# A minibinder against a Bacteroidota peptide-methionine (R)-S-oxide reductase

An arginine on a β-strand marks this site on the peptide-methionine (R)-S-oxide reductase from Bacteroidota, offering both a charged tip and a long hydrocarbon stem. The starting design is a helical minibinder of 67 residues. All structures and binding effects described here are computed predictions, not experimental measurements.

Target sequence: MKFIAMLLALSSLQMCSQVKQPTNSQKMENSTAKNNPYYSRTDRTKLNVPNTEWKKILSPEVYAIAREADTERPFTGKYNEFDELGEYYCTVCGNHLFRSDSKFSSTCGWPSFFEADKEGVAYHRDSSHGMERIEVVCKRCDSHLGHVFNDGPPPTGMRYCMNSVSLDFVGDSEK

Starting binder sequence: QRKERAREVIKKLKENPSKIPLVKQIFGIEGYSELAKLSDSEFLEKAIEALVENPELLELAEGVVSQ

Backbone model:
Amino acid sequence: MKFIAMLLALSSLQMCSQVKQPTNSQKMENSTAKNNPYYSRTDRTKLNVPNTEWKKILSPEVYAIAREADTERPFTGKYNEFDELGEYYCTVCGNHLFRSDSKFSSTCGWPSFFEADKEGVAYHRDSSHGMERIEVVCKRCDSHLGHVFNDGPPPTGMRYCMNSVSLDFVGDSEK
Amino acid sequence: QRKERAREVIKKLKENPSKIPLVKQIFGIEGYSELAKLSDSEFLEKAIEALVENPELLELAEGVVSQ
Repeated sequence: MKFIAMLLALSSLQMCSQVKQPTNSQKMENSTAKNNPYYSRTDRTKLNVPNTEWKKILSPEVYAIAREADTERPFTGKYNEFDELGEYYCTVCGNHLFRSDSKFSSTCGWPSFFEADKEGVAYHRDSSHGMERIEVVCKRCDSHLGHVFNDGPPPTGMRYCMNSVSLDFVGDSEK
Repeated sequence: QRKERAREVIKKLKENPSKIPLVKQIFGIEGYSELAKLSDSEFLEKAIEALVENPELLELAEGVVSQ
């Protein structure tokens, strides 16, 4: 609570002291928005950004999961039991990955989808941890999203088991 | 030739059946869930046609069996 109040106080000071020449200062403004120059929900052009750059941009949690293929703890992700209508984008680069219509409730402890955007994801064999799985990565930035299995529901029979940290949701009511 | 490549995938799966579940997942990804749900022997019998007609399926399956 107190930390949130401090942030609001800082915001108030900025509003009181505004604004003679805001154009260039927009790059340095106190923004609550994600500060990532590679993020785009409309540009799907392949990115070749090294992990040393991503480490400077991404939070440690996002970096560990998306770039080092760590897995969020089951049942802890914000989209695990989330059912709002909208679109899911890559947290790292903004590439489109899933639509809410394919999201379903599963008991695996991670958000699950039965269908991915075919142009949004790519697949790799994953033999780690003594398991044979198919890894799902973002096709634009190669970030780790999760894994896919063939034990899902109709119509596809597939279960895309995704880390919430790798997903950025935009609701249909937000336009 | 895609037909010969598809036969080689099936040959490798028969030689290493533990990879069949993983290749079935690839089939499901490419829209062949009905084939992926078959028994292993029936899957291997029917998989060649899908591999021949879908180049992306073939490429992904080759990646799995070559490993």

The arginine, Arg125, shares the target's strands with Tyr123, Ile134 and Val148, while Lys118, Asn150 and Met158 lie in loops. The binder meets this surface mainly through helix 2. Each trial alters the best design so far, called the parent, and substitutions always refer to the binder.

## Helix 2 against Arg125 and Ile134

K19W is expected to enhance affinity. Lys19 of helix 2 holds a positive charge near the target's Arg125, whereas tryptophan packs against that arginine, probably replacing repulsion with a favorable aromatic contact. Elsewhere in the binder, the Val64 backbone gains a hydrogen bond to Arg125, and Ile29 loses contact with the target's Val148. Trp19 is carried forward.

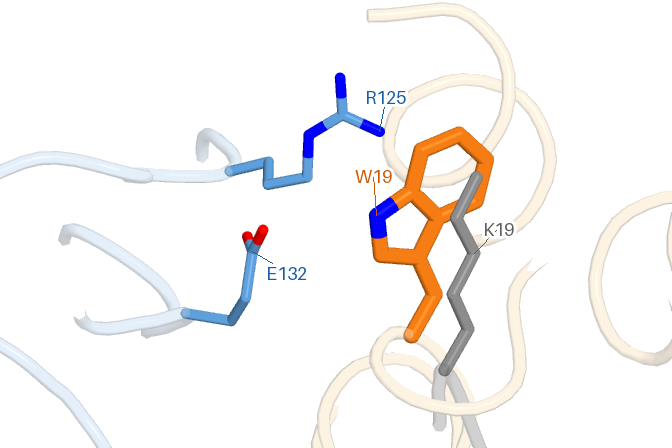
K19W beside Arg125 and Glu132, with the old side chain gray, the new one orange and target residues blue. In every panel, a dashed line is a polar contact in that particular model; only those that persist from model to model count as bonds in the text.

With L22F, predicted binding is much weaker. Leu22 sits among the target's Arg125, Glu132, Arg133 and Ile134, and the variant has no reliable bound arrangement. A rigid ring may fit poorly where the branched leucine rests.

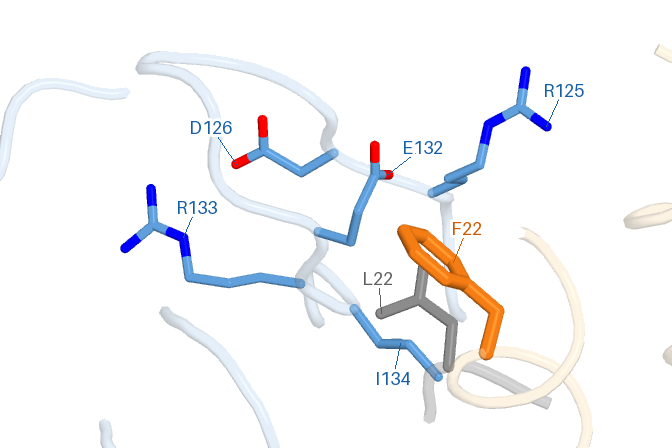
L22F with target residues Arg125, Glu132, Arg133 and Ile134.

Q25A ranks lower. Gln25, further along helix 2, packs against the target's Ile134 and Asn150, while alanine only grazes these and Met158. The position seems to need a longer reach, and a new contact between binder Gln67 and target His124 does not compensate.

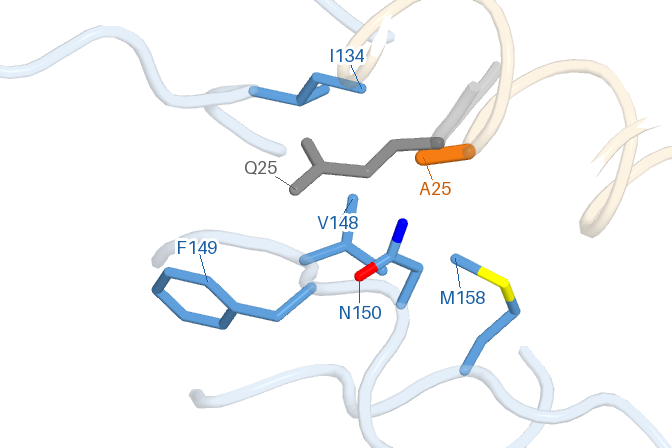
Q25A with target residues Ile134, Asn150 and Met158.

The modelled interface deteriorates sharply with L22M. Leucine's packing from Arg125 to Ile134 gives way to an uncertain placement of the binder. Since methionine is similarly sized and nonpolar, hydrophobicity alone appears insufficient here.

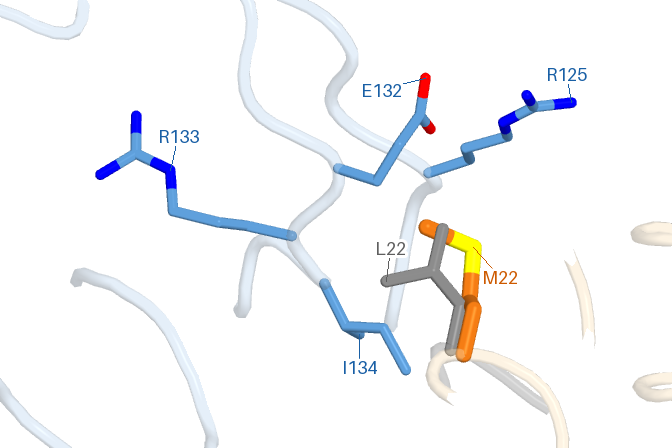
L22M with target residues Arg125, Glu132, Arg133 and Ile134.

L22Y is predicted to be very harmful. No dependable complex emerges when a phenolic ring replaces leucine's contacts. Taken with phenylalanine and methionine, this suggests a preference for leucine's particular shape, and the parent keeps Leu22.

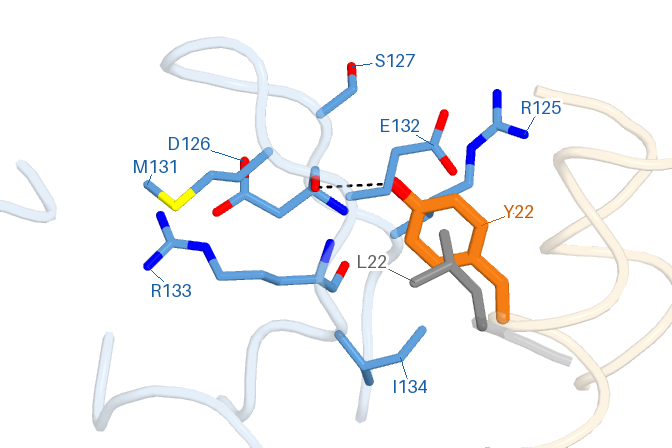
L22Y among target residues including Arg125, Glu132 and Ile134.

## Helix 2 from Ile134 to Tyr123 and Met158

Q25M/I29L is expected to reduce affinity. In the parent, Gln25 meets the target's Ile134 and Asn150, and Ile29 rests on its Tyr123. The variant cannot be placed with confidence, and the two substitutions cannot be judged separately from this trial.

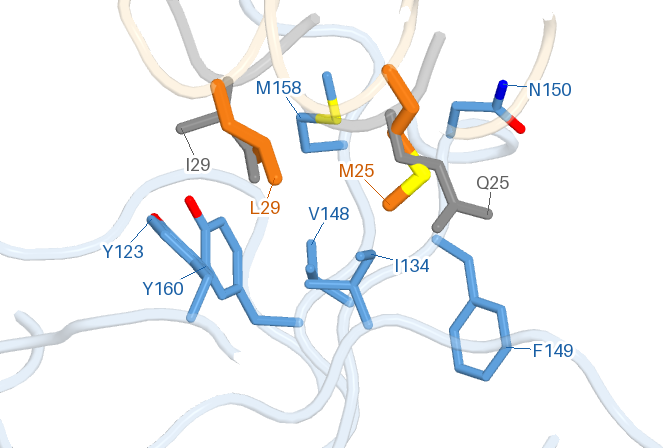
Q25M/I29L with target residues including Tyr123, Ile134 and Asn150.

L22I/I26P ranks below the parent. Both original residues pack against the target's Ile134, but the variant's position on the target is uncertain. Isoleucine shifts the branch point of residue 22, and proline removes a backbone hydrogen-bond donor within helix 2, so either could be responsible.

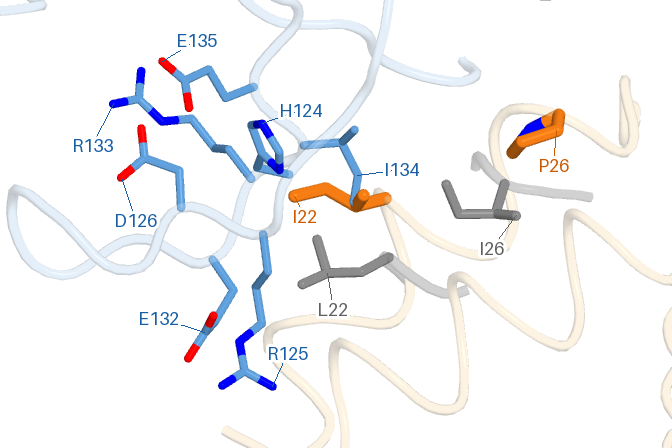
L22I/I26P laid onto the parent's pose, near target Arg125, Glu132 and Ile134.

Predicted binding is stronger with Q25M/G28E. Met25 keeps glutamine's contacts with the target's Ile134 and Asn150 and adds Val148 and Phe149, a largely nonpolar patch suited to its flexible chain. Glu28 packs against target Met158, which glycine scarcely reaches, and may also steady the helix. Binder Ile26 gains contact with Tyr123, and binder Glu56 forms a salt bridge with target Lys139.

Neither substitution can take sole credit, but both enter the parent. Because methionine is accommodated here, suspicion for the Q25M/I29L result shifts toward Leu29.

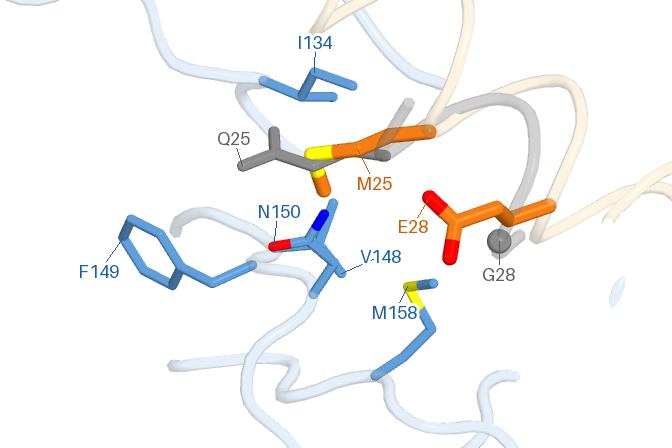
Q25M/G28E with target residues Ile134, Val148, Phe149, Asn150 and Met158.

I29V is predicted to be harmful. Valine touches the same target residues as isoleucine, Tyr123 and Met158, so the contacts do not explain the result. With one carbon fewer, it may fill the space less completely. Ile29 stays.

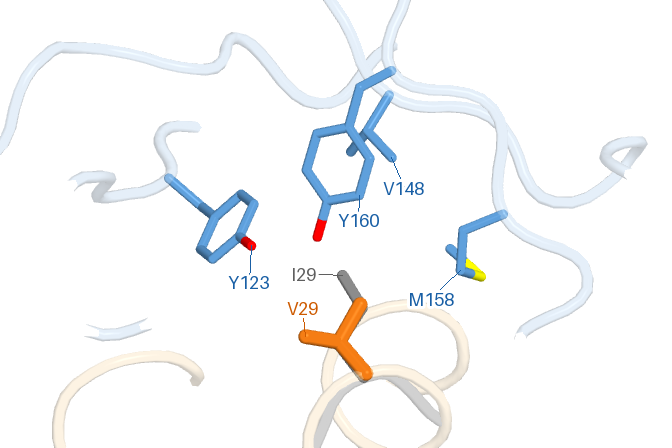
I29V with target residues Tyr123, Val148, Met158 and Tyr160.

## The flanking contacts of helices 5 and 2

E56L ranks far lower. Glu56, in helix 5, pairs with the target's Lys139, and the leucine variant has no trustworthy bound position. Leucine cannot form that salt bridge, so the lost negative charge is a plausible cause, though an effect on the binder's own fold is also possible.

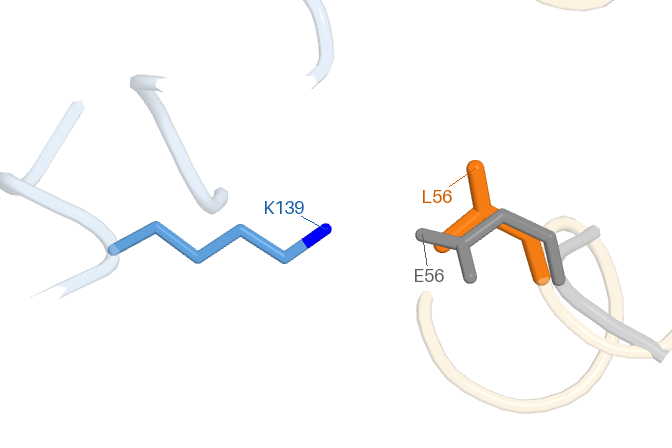
E56L laid onto the parent's pose, beside target Lys139.

L22E is expected to reduce affinity greatly. Although Leu22 of helix 2 packs against two target arginines, an acid in its place yields no convincing complex. The position probably needs well-fitted nonpolar packing more than a complementary charge, and leucine is retained.

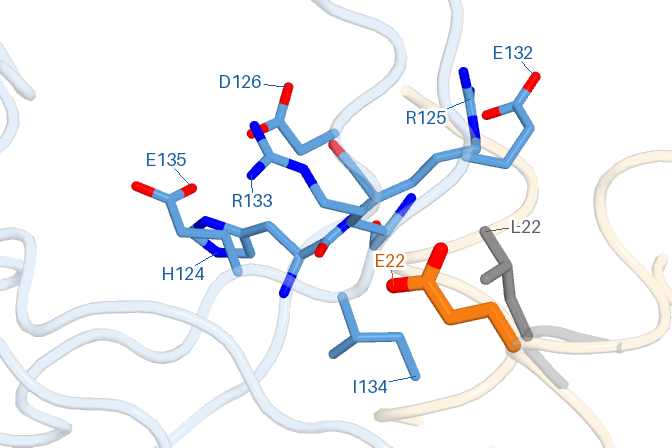
L22E laid onto the parent's pose, near target Arg125, Glu132, Arg133 and Ile134.

With L60D, the modelled interface improves greatly. Leucine and aspartate at this helix 5 position both pack against the target's Tyr123, so the contacts leave the gain unexplained. Negative charge may suit a surface bearing several lysines and arginines, although no salt bridge from Asp60 is seen. Asp60 is carried forward.

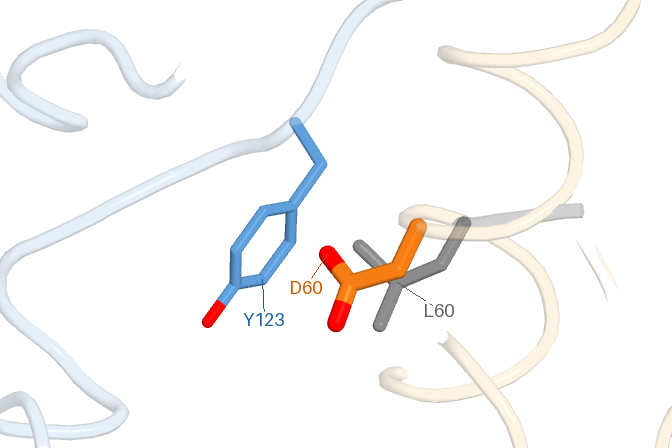
L60D beside target Tyr123.

S18I/I29S is predicted to be very harmful. In the parent's helix 2, Ser18 only brushes the target's Glu132, whereas Ile29 packs on Tyr123 and Met158 and hydrogen-bonds to Lys118 through its backbone. The variant has no reliable placement. Losing the nonpolar bulk of Ile29 is the likelier cause, consistent with I29V, but Ile18 may contribute.

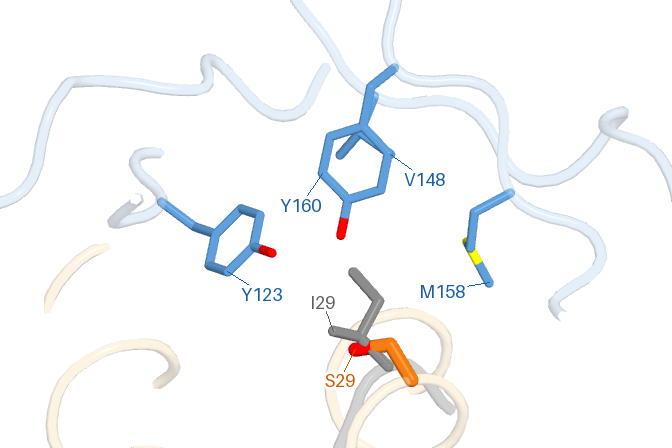
I29S laid onto the parent's pose, with target Tyr123, Val148, Met158 and Tyr160.

## Around Tyr123, His124 and Arg125

I26V/S66R is predicted to be harmless, ranking about level with the parent. Val26 gives up isoleucine's packing on the target's Tyr123 and only skims Ile134. Arg66 in helix 5 gains a backbone hydrogen bond to target Arg125, which serine hardly contacts. A loss and a gain may cancel, or both may be minor. Neither substitution is kept.

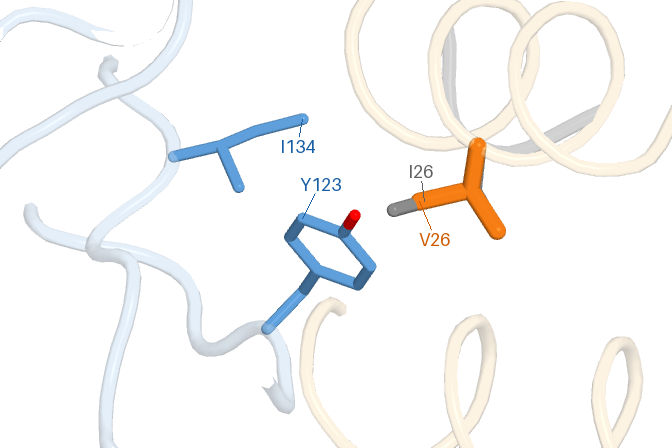
I26V with target residues Tyr123 and Ile134.

V65W makes predicted binding much weaker. Val65 of helix 5 lightly touches the target's Arg125, while tryptophan finds no consistent partner. Nearby, the backbones of binder Gly63 and Ser66 gain hydrogen bonds to target His124, and the bond from Val64 to Arg125 is replaced by one between their backbones. The bulky ring may rearrange the end of the helix unfavorably despite these new bonds.

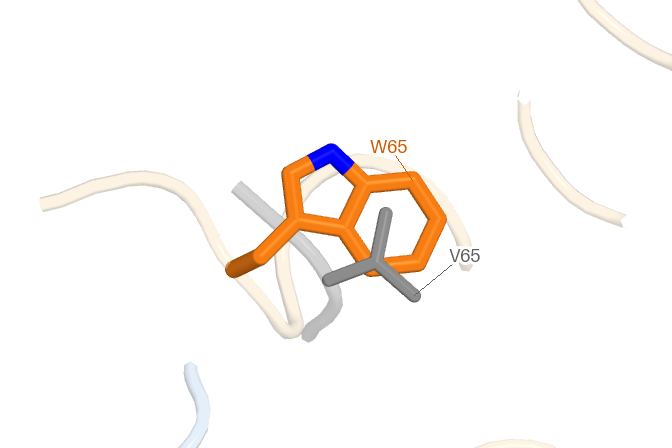
V65W, with no target residue close enough to be drawn.

## The assembled interface

The best design is K19W/Q25M/G28E/L60D, which ranks far higher than the start and has a confidently predicted interface.

Final binder sequence: QRKERAREVIKKLKENPSWIPLVKMIFEIEGYSELAKLSDSEFLEKAIEALVENPELLEDAEGVVSQ

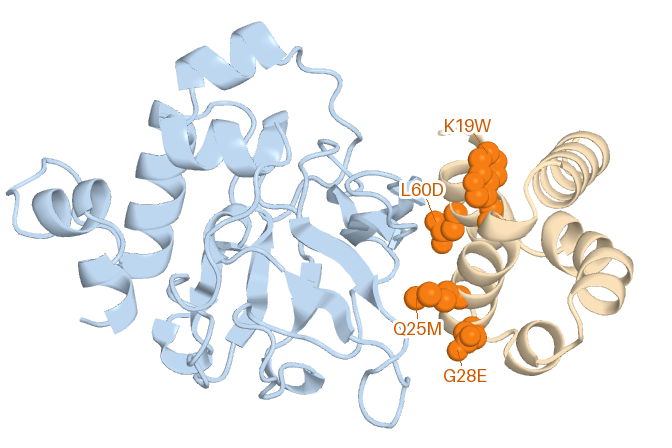
The final complex, with the target pale blue, the binder pale orange and side chains that differ from the start as orange spheres.

The predictions favor a closely fitted, mostly nonpolar face on helix 2. Binder position 22 wants leucine against the target's Arg125 to Ile134 patch, and position 29 wants isoleucine on Tyr123 and Met158. Tryptophan is preferred over lysine at position 19, beside Arg125. Methionine at 25, reaching Val148 and Phe149, is favored together with glutamate at 28, while Ile26 adds packing that may be less critical.

Around this face, the predictions favor acidic side chains. Binder Glu30 pairs with target Lys118, aspartate is strongly preferred over leucine at 60, and Glu56 is worth keeping, although its salt bridge is not evident in the final model. The binder's Val64 backbone and Gln67 complete the contacts around Arg125. The models argue against aromatic residues, methionine or glutamate at 22, shorter side chains at 25 or 29, leucine at 56, and tryptophan at 65.